The starting design was a 124-residue nanobody (VHH) that adopted no well-defined position on its target, a bacterial gamma-butyrobetaine hydroxylase-like N-terminal domain-containing protein. All structures and outcomes described here were computed predictions, and none was verified by experiment.

Target sequence: MVLVKKKAKPEKIILSEDIYILWRDGHESHISYFDLRDACPCASCVDELSGEKTLDSNTIPKDIRPLKSEYVGNYALRVYWSDKHDTGIFHYKMLRDFEKST

Starting nanobody: EVQLLESGGGEVQPGGSLRLSCAASGFTFSDYIMSWYRQAPGKQREWVSIILPRGTGIYAESVKGRFTISRDNAKNTLYLQMSSLRAEDTAVYYCARIKFNVFVIRDESGVDYWGQGTLVTVKP

Predicted starting complex, target first:
């Protein structure tokens, strides 16, 4: 038996008015900055033990935007936000499935 | 030697239309993301639009619905069709090549080559 699990791999990531991702399989994602910031998985935003969201969405500026972004290895994207939050590491799988989970 | 040569600028009345062209040479045009930026007198250069190798366009909110970016990969040419022009669209328009696959468009960090610019003047 051969079961091939394909990882989501981005080809292009463009941070413009939203996060646009062209995936290597041709799929395209658009994610708003607010929604991505609100979904930040870091330890300040989500309790590591319980998995409960601790970030209060009302504290996120409506005009939140990225200041900088960079690859983390070959599996994730780090975003430095305009509210000075910079601990968010977003796995490509999370980004790929983002619209399905919302 | 990468070259980006803009043309098509000029004077136009409010509500008018212009089509800008950018002739590209010295690289495999069809592999690259291409973009338009503009700089009004006394202001910082700002992003206008970007187009992927396969033709998907992405636009700044200020021009969405009025401008259309396109490319002809066989002719190595980038276009910007501008309509419903307003005085605030007066600027030097720059063709730009994007080098990186991950970038924030507003800080211009993805651009590795700029054209010389073409002036668009919309009369008051």
């Amino acid at each position: 038996m051969v079961l091939v699990k394909k990882k989501a791999k981005p080809e292009k990531i463009i941070l413009s008015e939203d996060i646009y991702i062209l995936w290597r399989d041709g799929h395209e994602s658009h994610i708003s900055y607010f929604d991505l910031r609100d979904a930040c998985p870091c330890a300040s935003c989500v309790d590591e033990l319980s998995g409960e969201k601790t970030l209060d969405s009302n504290t996120i500026p409506k005009d939140i935007r990225p200041l900088k972004s960079e690859y983390v290895g070959n599996y994730a994207l780090r975003v430095y936000w305009s509210d000075k939050h910079d601990t968010g590491i977003f796995h490509y799988k999370m980004l790929r499935d983002f619209e399905k989970s919302t | 030697e990468v070259q980006l040569l803009e043309s098509g600028g000029g004077e136009v009345q409010p509500g008018g239309s212009l089509r800008l062209s950018c002739a590209a040479s010295g690289f495999t045009f069809s592999d690259y993301i291409m973009s338009w930026y503009r700089q009004a007198p006394g202001k910082q250069r700002e992003w206008v639009s970007i187009i992927l190798p396969r033709g998907t366009g992405i636009y700044a909110e200020s021009v969405k619905g009025r401008f259309t970016i396109s490319r002809d990969n066989a002719k190595n040419t980038l276009y910007l069709q501008m309509s419903s022009l307003r005085a605030e669209d007066t600027a030097v328009y720059y063709c730009a090549r994007i080098k990186f696959n991950v970038f924030v468009i507003r800080d211009e960090s993805g651009v590795d080559y700029w054209g010389q610019g073409t002036l668009v003047t919309v009369k008051p």

Residues are numbered sequentially along each chain, without an antibody numbering scheme. Substitutions always refer to the binder, and each mutant was made from, and compared with, the best design so far (the incumbent).

## Mutant 1: I50V/T56R

The substitutions shortened Ile50 and placed a positive charge at position 56, both in CDR2, where no starting contacts could be assigned. Computationally, the mutant bound less favorably than the starting design, which remained the incumbent. It also lacked a reliable pose, leaving no structural explanation.

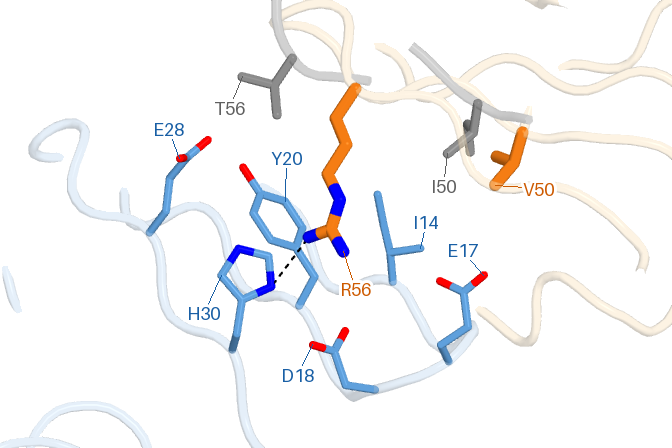
I50V/T56R near target Ile14, Tyr20 and Glu28, with old side chains in gray, new ones in orange and target residues in blue. These views use one predicted model apiece and draw its polar contacts as dashes; a bond that most other predictions lack is treated as absent in the text.

## Mutant 2: I58L/F100E

Ile58 in CDR2 became its isomer leucine, and Phe100 in CDR3 became glutamate; neither had assignable contacts beforehand. The predicted result was a large improvement in binding, and the mutant became the incumbent. A defined complex emerged, with Leu58 against target Ile14 and Tyr20, while Glu100 made no persistent contact. Leucine may have fitted this hydrophobic strand surface better, or removing the phenylalanine may have changed how CDR3 lay, but the two effects were not separated.

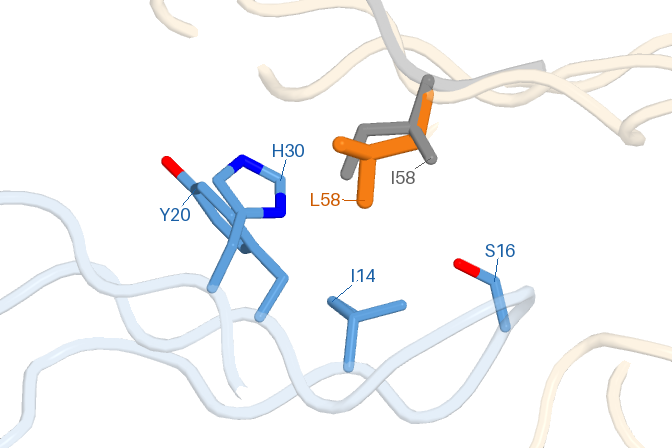
I58L beside target Ile14, Ser16, Tyr20 and His30.

## Mutant 3: Y59R/I105V

Tyr59 in CDR2 had only grazed target Glu17, whereas Ile105 in CDR3 had rested on target Ile14 and shared a backbone hydrogen bond with target Leu15. With Y59R/I105V, modelled affinity stayed near baseline, and the incumbent was kept. Arg59 was similarly peripheral. Val105 preserved both interactions and also touched target Ser16, suggesting that a smaller β-branched side chain could serve there.

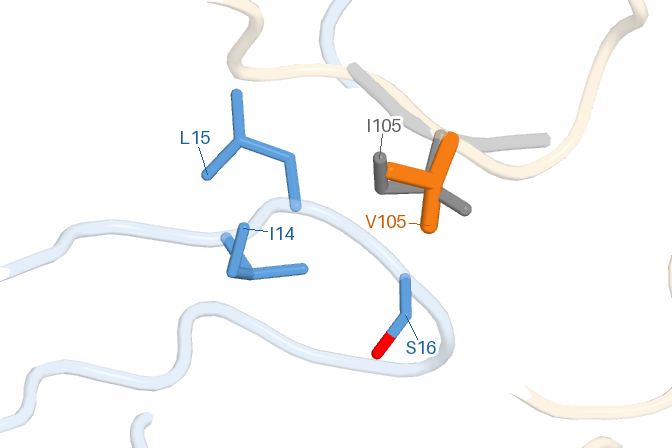
I105V beside target Ile14, Leu15 and Ser16.

## Mutant 4: T56Y/L58Y

Tyrosines replaced two CDR2 residues: Thr56, which had lain against target Tyr20, and Leu58, which had contacted target Ile14 and Tyr20. The pair was predicted to impair binding severely and was discarded. No reliable pose remained. Two bulky rings may have crowded the same patch, although neither was tested alone.

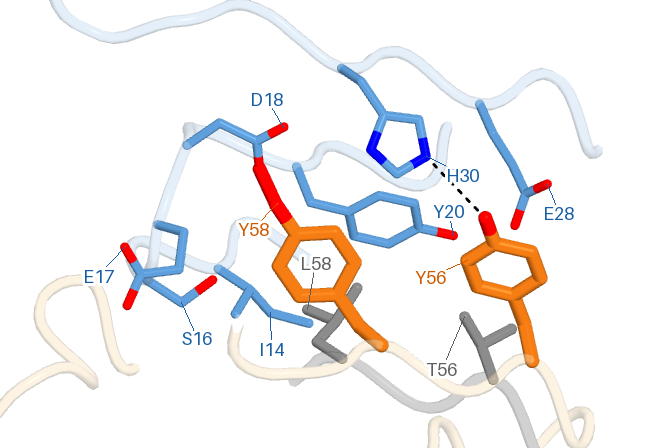
T56Y/L58Y near target Ile14, Tyr20, Glu28 and His30.

## Mutant 5: V104L/I105Q

These CDR3 substitutions enlarged Val104, which had touched target Leu15, and put a polar residue in place of Ile105, the partner of target Ile14 and the Leu15 backbone. In the model, the mutant bound less well than the incumbent and was not retained. The loop appeared to slip by one residue: Leu104 now contacted target Ile14 and paired with the backbone of Ile13 and Leu15, while Gln105 lay against Leu15. Binder Arg106 gained a backbone bond to target Leu15 as Phe103 lost its own, and the salt bridge from binder Arg54 to target Glu11 disappeared. This altered register plausibly accounted for the decline.

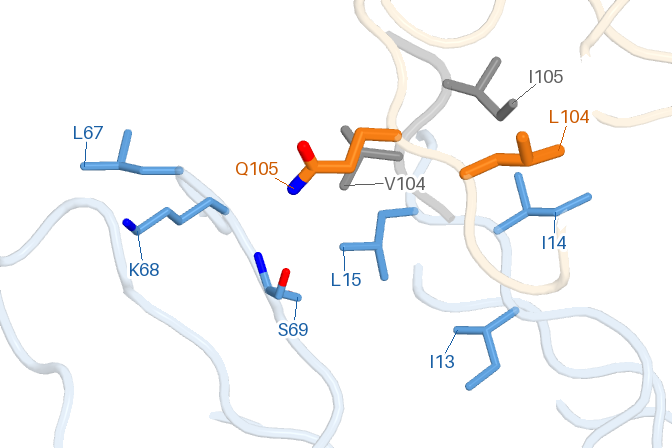
V104L/I105Q near target Ile13, Ile14 and Leu15, with the old binder superposed on the new pose.

## Mutant 6: I33L/D107F

Ile33 in CDR1 had contacted target Lys12, and Asp107 in CDR3 had had no consistent partner. Taking on I33L/D107F brought an improvement in computed binding, and both substitutions were carried forward. Leu33 only brushed target Lys12 and Ile14, but Phe107 settled against target Leu67. Binder Leu52 and Val104 gained contacts with target Ile14 and Pro66, respectively, while binder Trp47, Thr56 and Arg106 lost some packing and Arg106 approached target Arg65. The new hydrophobic contact at 107 was a plausible contributor, though it was not isolated.

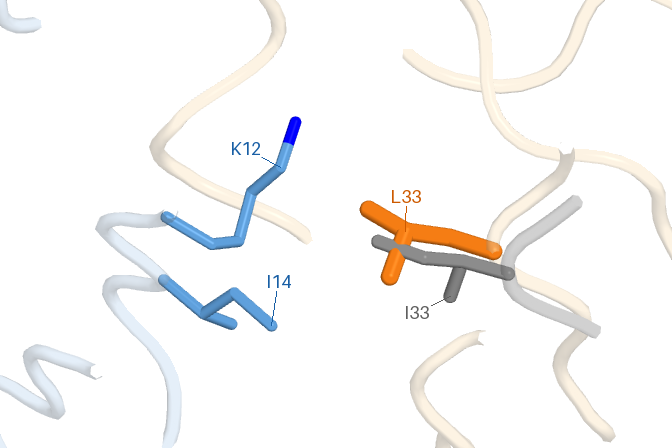
I33L beside target Lys12 and Ile14.

## Mutant 7: L33I/I50V

Leu33, in marginal contact with target Lys12 and Ile14, reverted to isoleucine, and Ile50, which had just reached Ile14, became valine. Predicted affinity remained about level with that of the incumbent, which was kept. Ile33 again rested on target Lys12, Val50 had no stable contact, and binder Thr56 returned to target Tyr20. The tolerated reversion suggested that the preceding gain owed more to D107F than to I33L.

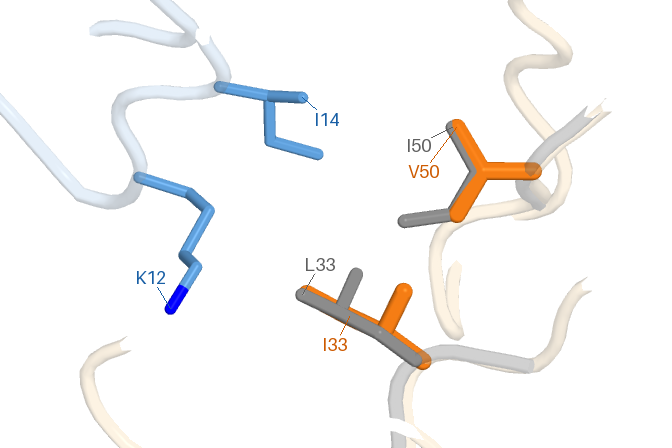
L33I/I50V beside target Lys12 and Ile14.

## Mutant 8: V104H/I105T

More polar residues replaced Val104, which had touched target Leu15, Pro66 and Lys68, and Ile105, which had touched target Ile14 and Ser16 while bonding to the Leu15 backbone. The pair was expected to weaken binding greatly and was dropped. The binder could no longer be placed with confidence, consistent with a need for nonpolar packing around the backbone pairing.

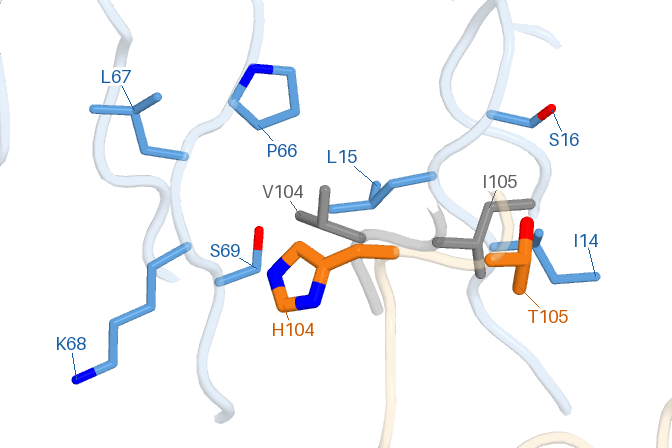
V104H/I105T near target Ile14, Leu15, Pro66 and Lys68.

## Mutant 9: I105V/R106E

This mutant shortened Ile105, over target Ile14 and Ser16, and reversed the charge of Arg106, which had lain against the like-charged target Arg65 and hydrogen-bonded to the Pro66 backbone. Computationally, it bound far less favorably than the incumbent and was set aside. Val105 kept its contacts, and Glu106 touched target Ser16 and formed a salt bridge with Arg65, but the Pro66 bond was gone. CDR2 also shifted: Leu52 and Leu58 left target Ile14, and Arg54 exchanged its Glu11 salt bridge for a bond to the target Gly26 backbone. These losses apparently outweighed the gains, which included a salt bridge from binder Lys64 to target Glu17. Because mutant 3 had tolerated I105V, R106E was the likelier cause.

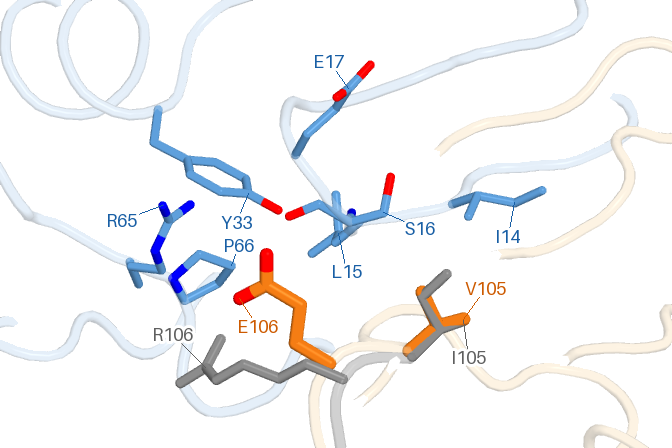
I105V/R106E near target Ile14, Ser16, Arg65 and Pro66.

## Mutant 10: T56Y/F103D

Thr56 had hydrogen-bonded to target Glu28. Phe103 in CDR3 had sat among target Ile13, Leu15, Ser69, Glu70, Tyr71 and Leu77, its backbone paired with Leu15. Introducing T56Y/F103D resulted in a large predicted loss of binding, so the incumbent stood. No defined complex remained. A carboxylate would probably be costly to bury in this largely hydrophobic pocket, though Tyr56 may also have contributed.

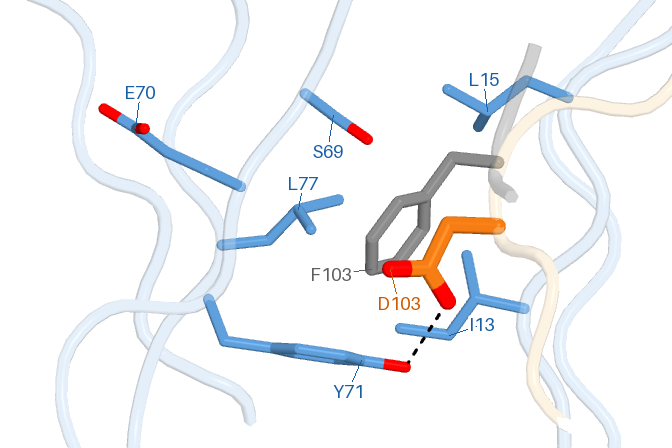
F103D among target Ile13, Leu15, Tyr71 and Leu77.

## Mutant 11: R106Y/G110A

Tyrosine replaced Arg106, the neighbor of target Arg65 and Pro66, and alanine replaced Gly110, a CDR3 residue without lasting target contact. Relative to the incumbent, the pair raised predicted affinity and was adopted. Tyr106 kept the Arg65 packing and the Pro66 backbone bond and added contact with target Ser16, while Ala110 stayed unengaged. Tyrosine likely relieved charge repulsion while preserving useful contacts, although an effect of alanine on loop flexibility could not be excluded.

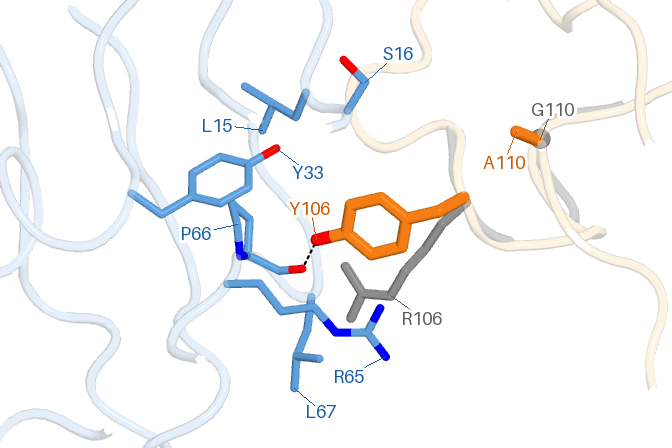
R106Y/G110A with target Ser16, Arg65, Pro66 and Leu67.

## Mutant 12: F103I/F107P

Two CDR3 rings were removed: Phe103 from the pocket around target Leu15 and Tyr71, and Phe107 from target Leu67. The model indicated impaired binding, and neither substitution was kept. Ile103 reached the same pocket residues and retained the backbone bond, whereas Pro107 lost its hold on the target. The missing Leu67 contact offered the simplest explanation, but isoleucine may also have filled the pocket less completely.

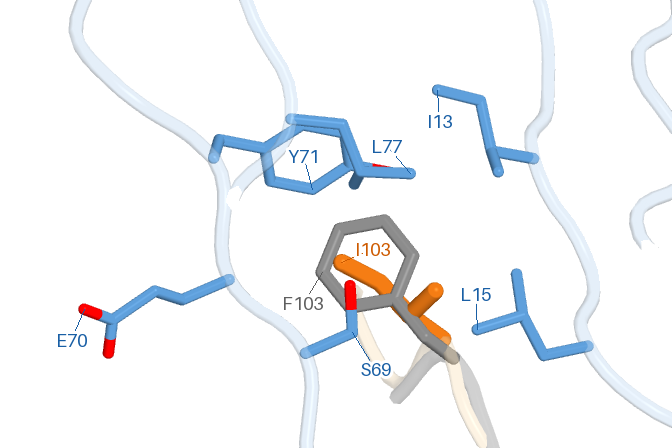
F103I among target Ile13, Leu15, Tyr71 and Leu77.

## Mutant 13: L58N/F103G

Leu58, on target Ile14 and Tyr20, became a polar asparagine, and the pocket-filling Phe103 became glycine. In the calculations, this mutant bound much more weakly than the incumbent and was rejected. It had no dependable pose, presumably because hydrophobic anchors in CDR2 and CDR3 were removed together.

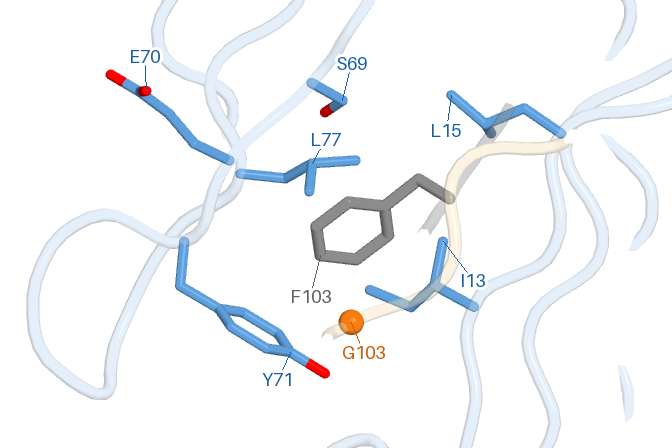
F103G near target Ile13, Leu15, Tyr71 and Leu77, with the mutant superposed on the earlier design's pose.

## Mutant 14: V102G/F103I

Glycine replaced Val102 in CDR3, which had skimmed target Ile13, and isoleucine replaced Phe103 in the adjoining pocket. The computed result was a large loss of binding, leaving the incumbent in place. The complex lost its defined arrangement. Since Ile103 had supported a pose in mutant 12, added flexibility at 102 may have compounded a poorer pocket fit.

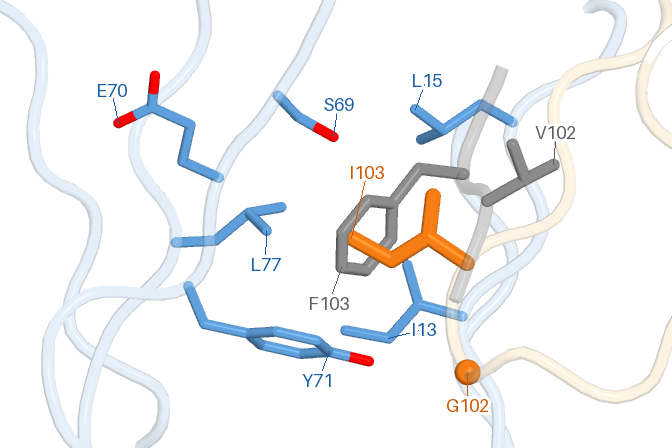
V102G/F103I near target Ile13, Leu15, Tyr71 and Leu77.

## Mutant 15: T56Y/Y106H

Thr56 had contacted target Tyr20, and Tyr106 had engaged target Ser16, Arg65 and the Pro66 backbone. Against the incumbent, T56Y/Y106H lowered modelled affinity and was not carried forward. Tyr56 still lay on target Tyr20, but His106 engaged only Ser16, through packing and a bond to its backbone. Binder Arg54 lost its salt bridge to target Glu11 and touched Leu22 instead. Histidine may have been too short to replace tyrosine, or the larger residue at 56 may have disturbed CDR2.

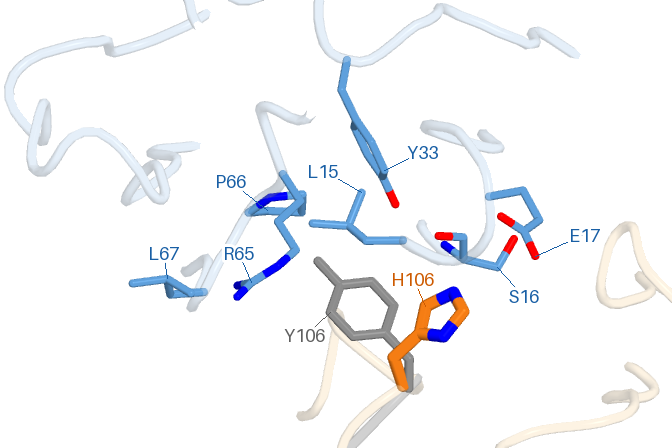
Y106H near target Ser16, Arg65 and Pro66.

## Mutant 16: I105V/Y106D

Ile105, on target Ile14 and Ser16, became valine, and Tyr106, spanning target Ser16, Arg65 and Pro66, became aspartate. The pair was predicted to impair binding, and the incumbent was retained. Val105 kept the Ile14 contact and Leu15 backbone bond but left Ser16. Asp106 formed a salt bridge with target Arg65, yet lost the Pro66 bond and sat near target Glu17, which no longer bonded to binder Glu61. As in mutant 9, pairing an acid with Arg65 seemed insufficient to offset the accompanying losses.

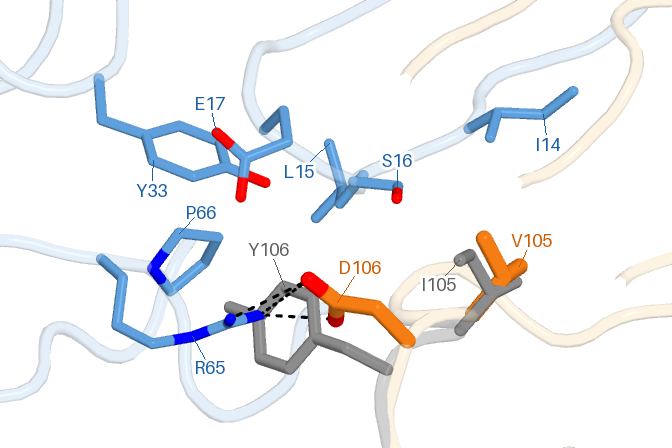
I105V/Y106D near target Ile14, Glu17, Arg65 and Pro66.

## The final design and its interface

Mutant 11 was the best design overall. It carried I33L/I58L/F100E/R106Y/D107F/G110A, had a confidently modelled interface, and was predicted to bind far better than the starting nanobody.

Final sequence: EVQLLESGGGEVQPGGSLRLSCAASGFTFSDYLMSWYRQAPGKQREWVSIILPRGTGLYAESVKGRFTISRDNAKNTLYLQMSSLRAEDTAVYYCARIKENVFVIYFESAVDYWGQGTLVTVKP

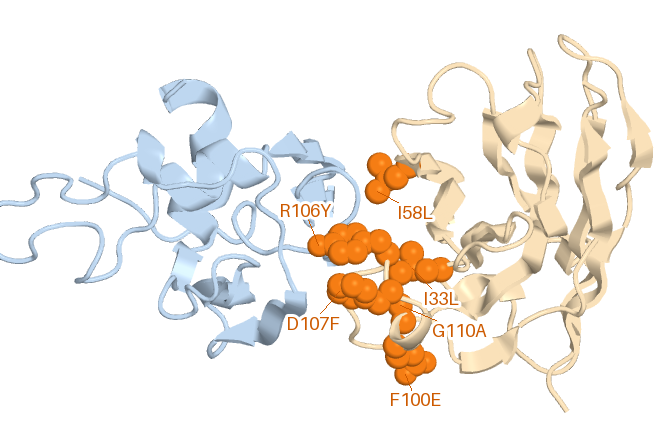
The final complex, with the target in pale blue, the binder in pale orange and side chains that differ from the start as orange spheres.

The predictions favored an interface carried by CDR3 residues 103 to 107. They preferred phenylalanine at 103 for the pocket lined by target Ile13, Leu15, Tyr71 and Leu77, followed by β-branched hydrophobic residues at 104 and 105, with the backbones of 103 and 105 bonded to target Leu15. Tyrosine was favored at 106, against target Arg65 and Pro66, and phenylalanine at 107, against target Leu67. In a second patch, binder Leu33, Leu52, Thr56 and Leu58 covered target Ile14 and Tyr20, flanked by the salt bridge from binder Arg54 to target Glu11. Leucine was preferred at 58, while leucine or isoleucine served at 33.

The predictions disfavored designs with acids at 103 or 106, histidine at 106, polar residues at 104 and 105, glycine at 102 or 103, proline at 107, tyrosine at 56 or 58, or asparagine at 58. Because substitutions came in pairs, these individual preferences remained inferences. Overall, the model favored well-fitted hydrophobic packing and an intact backbone register over added salt bridges.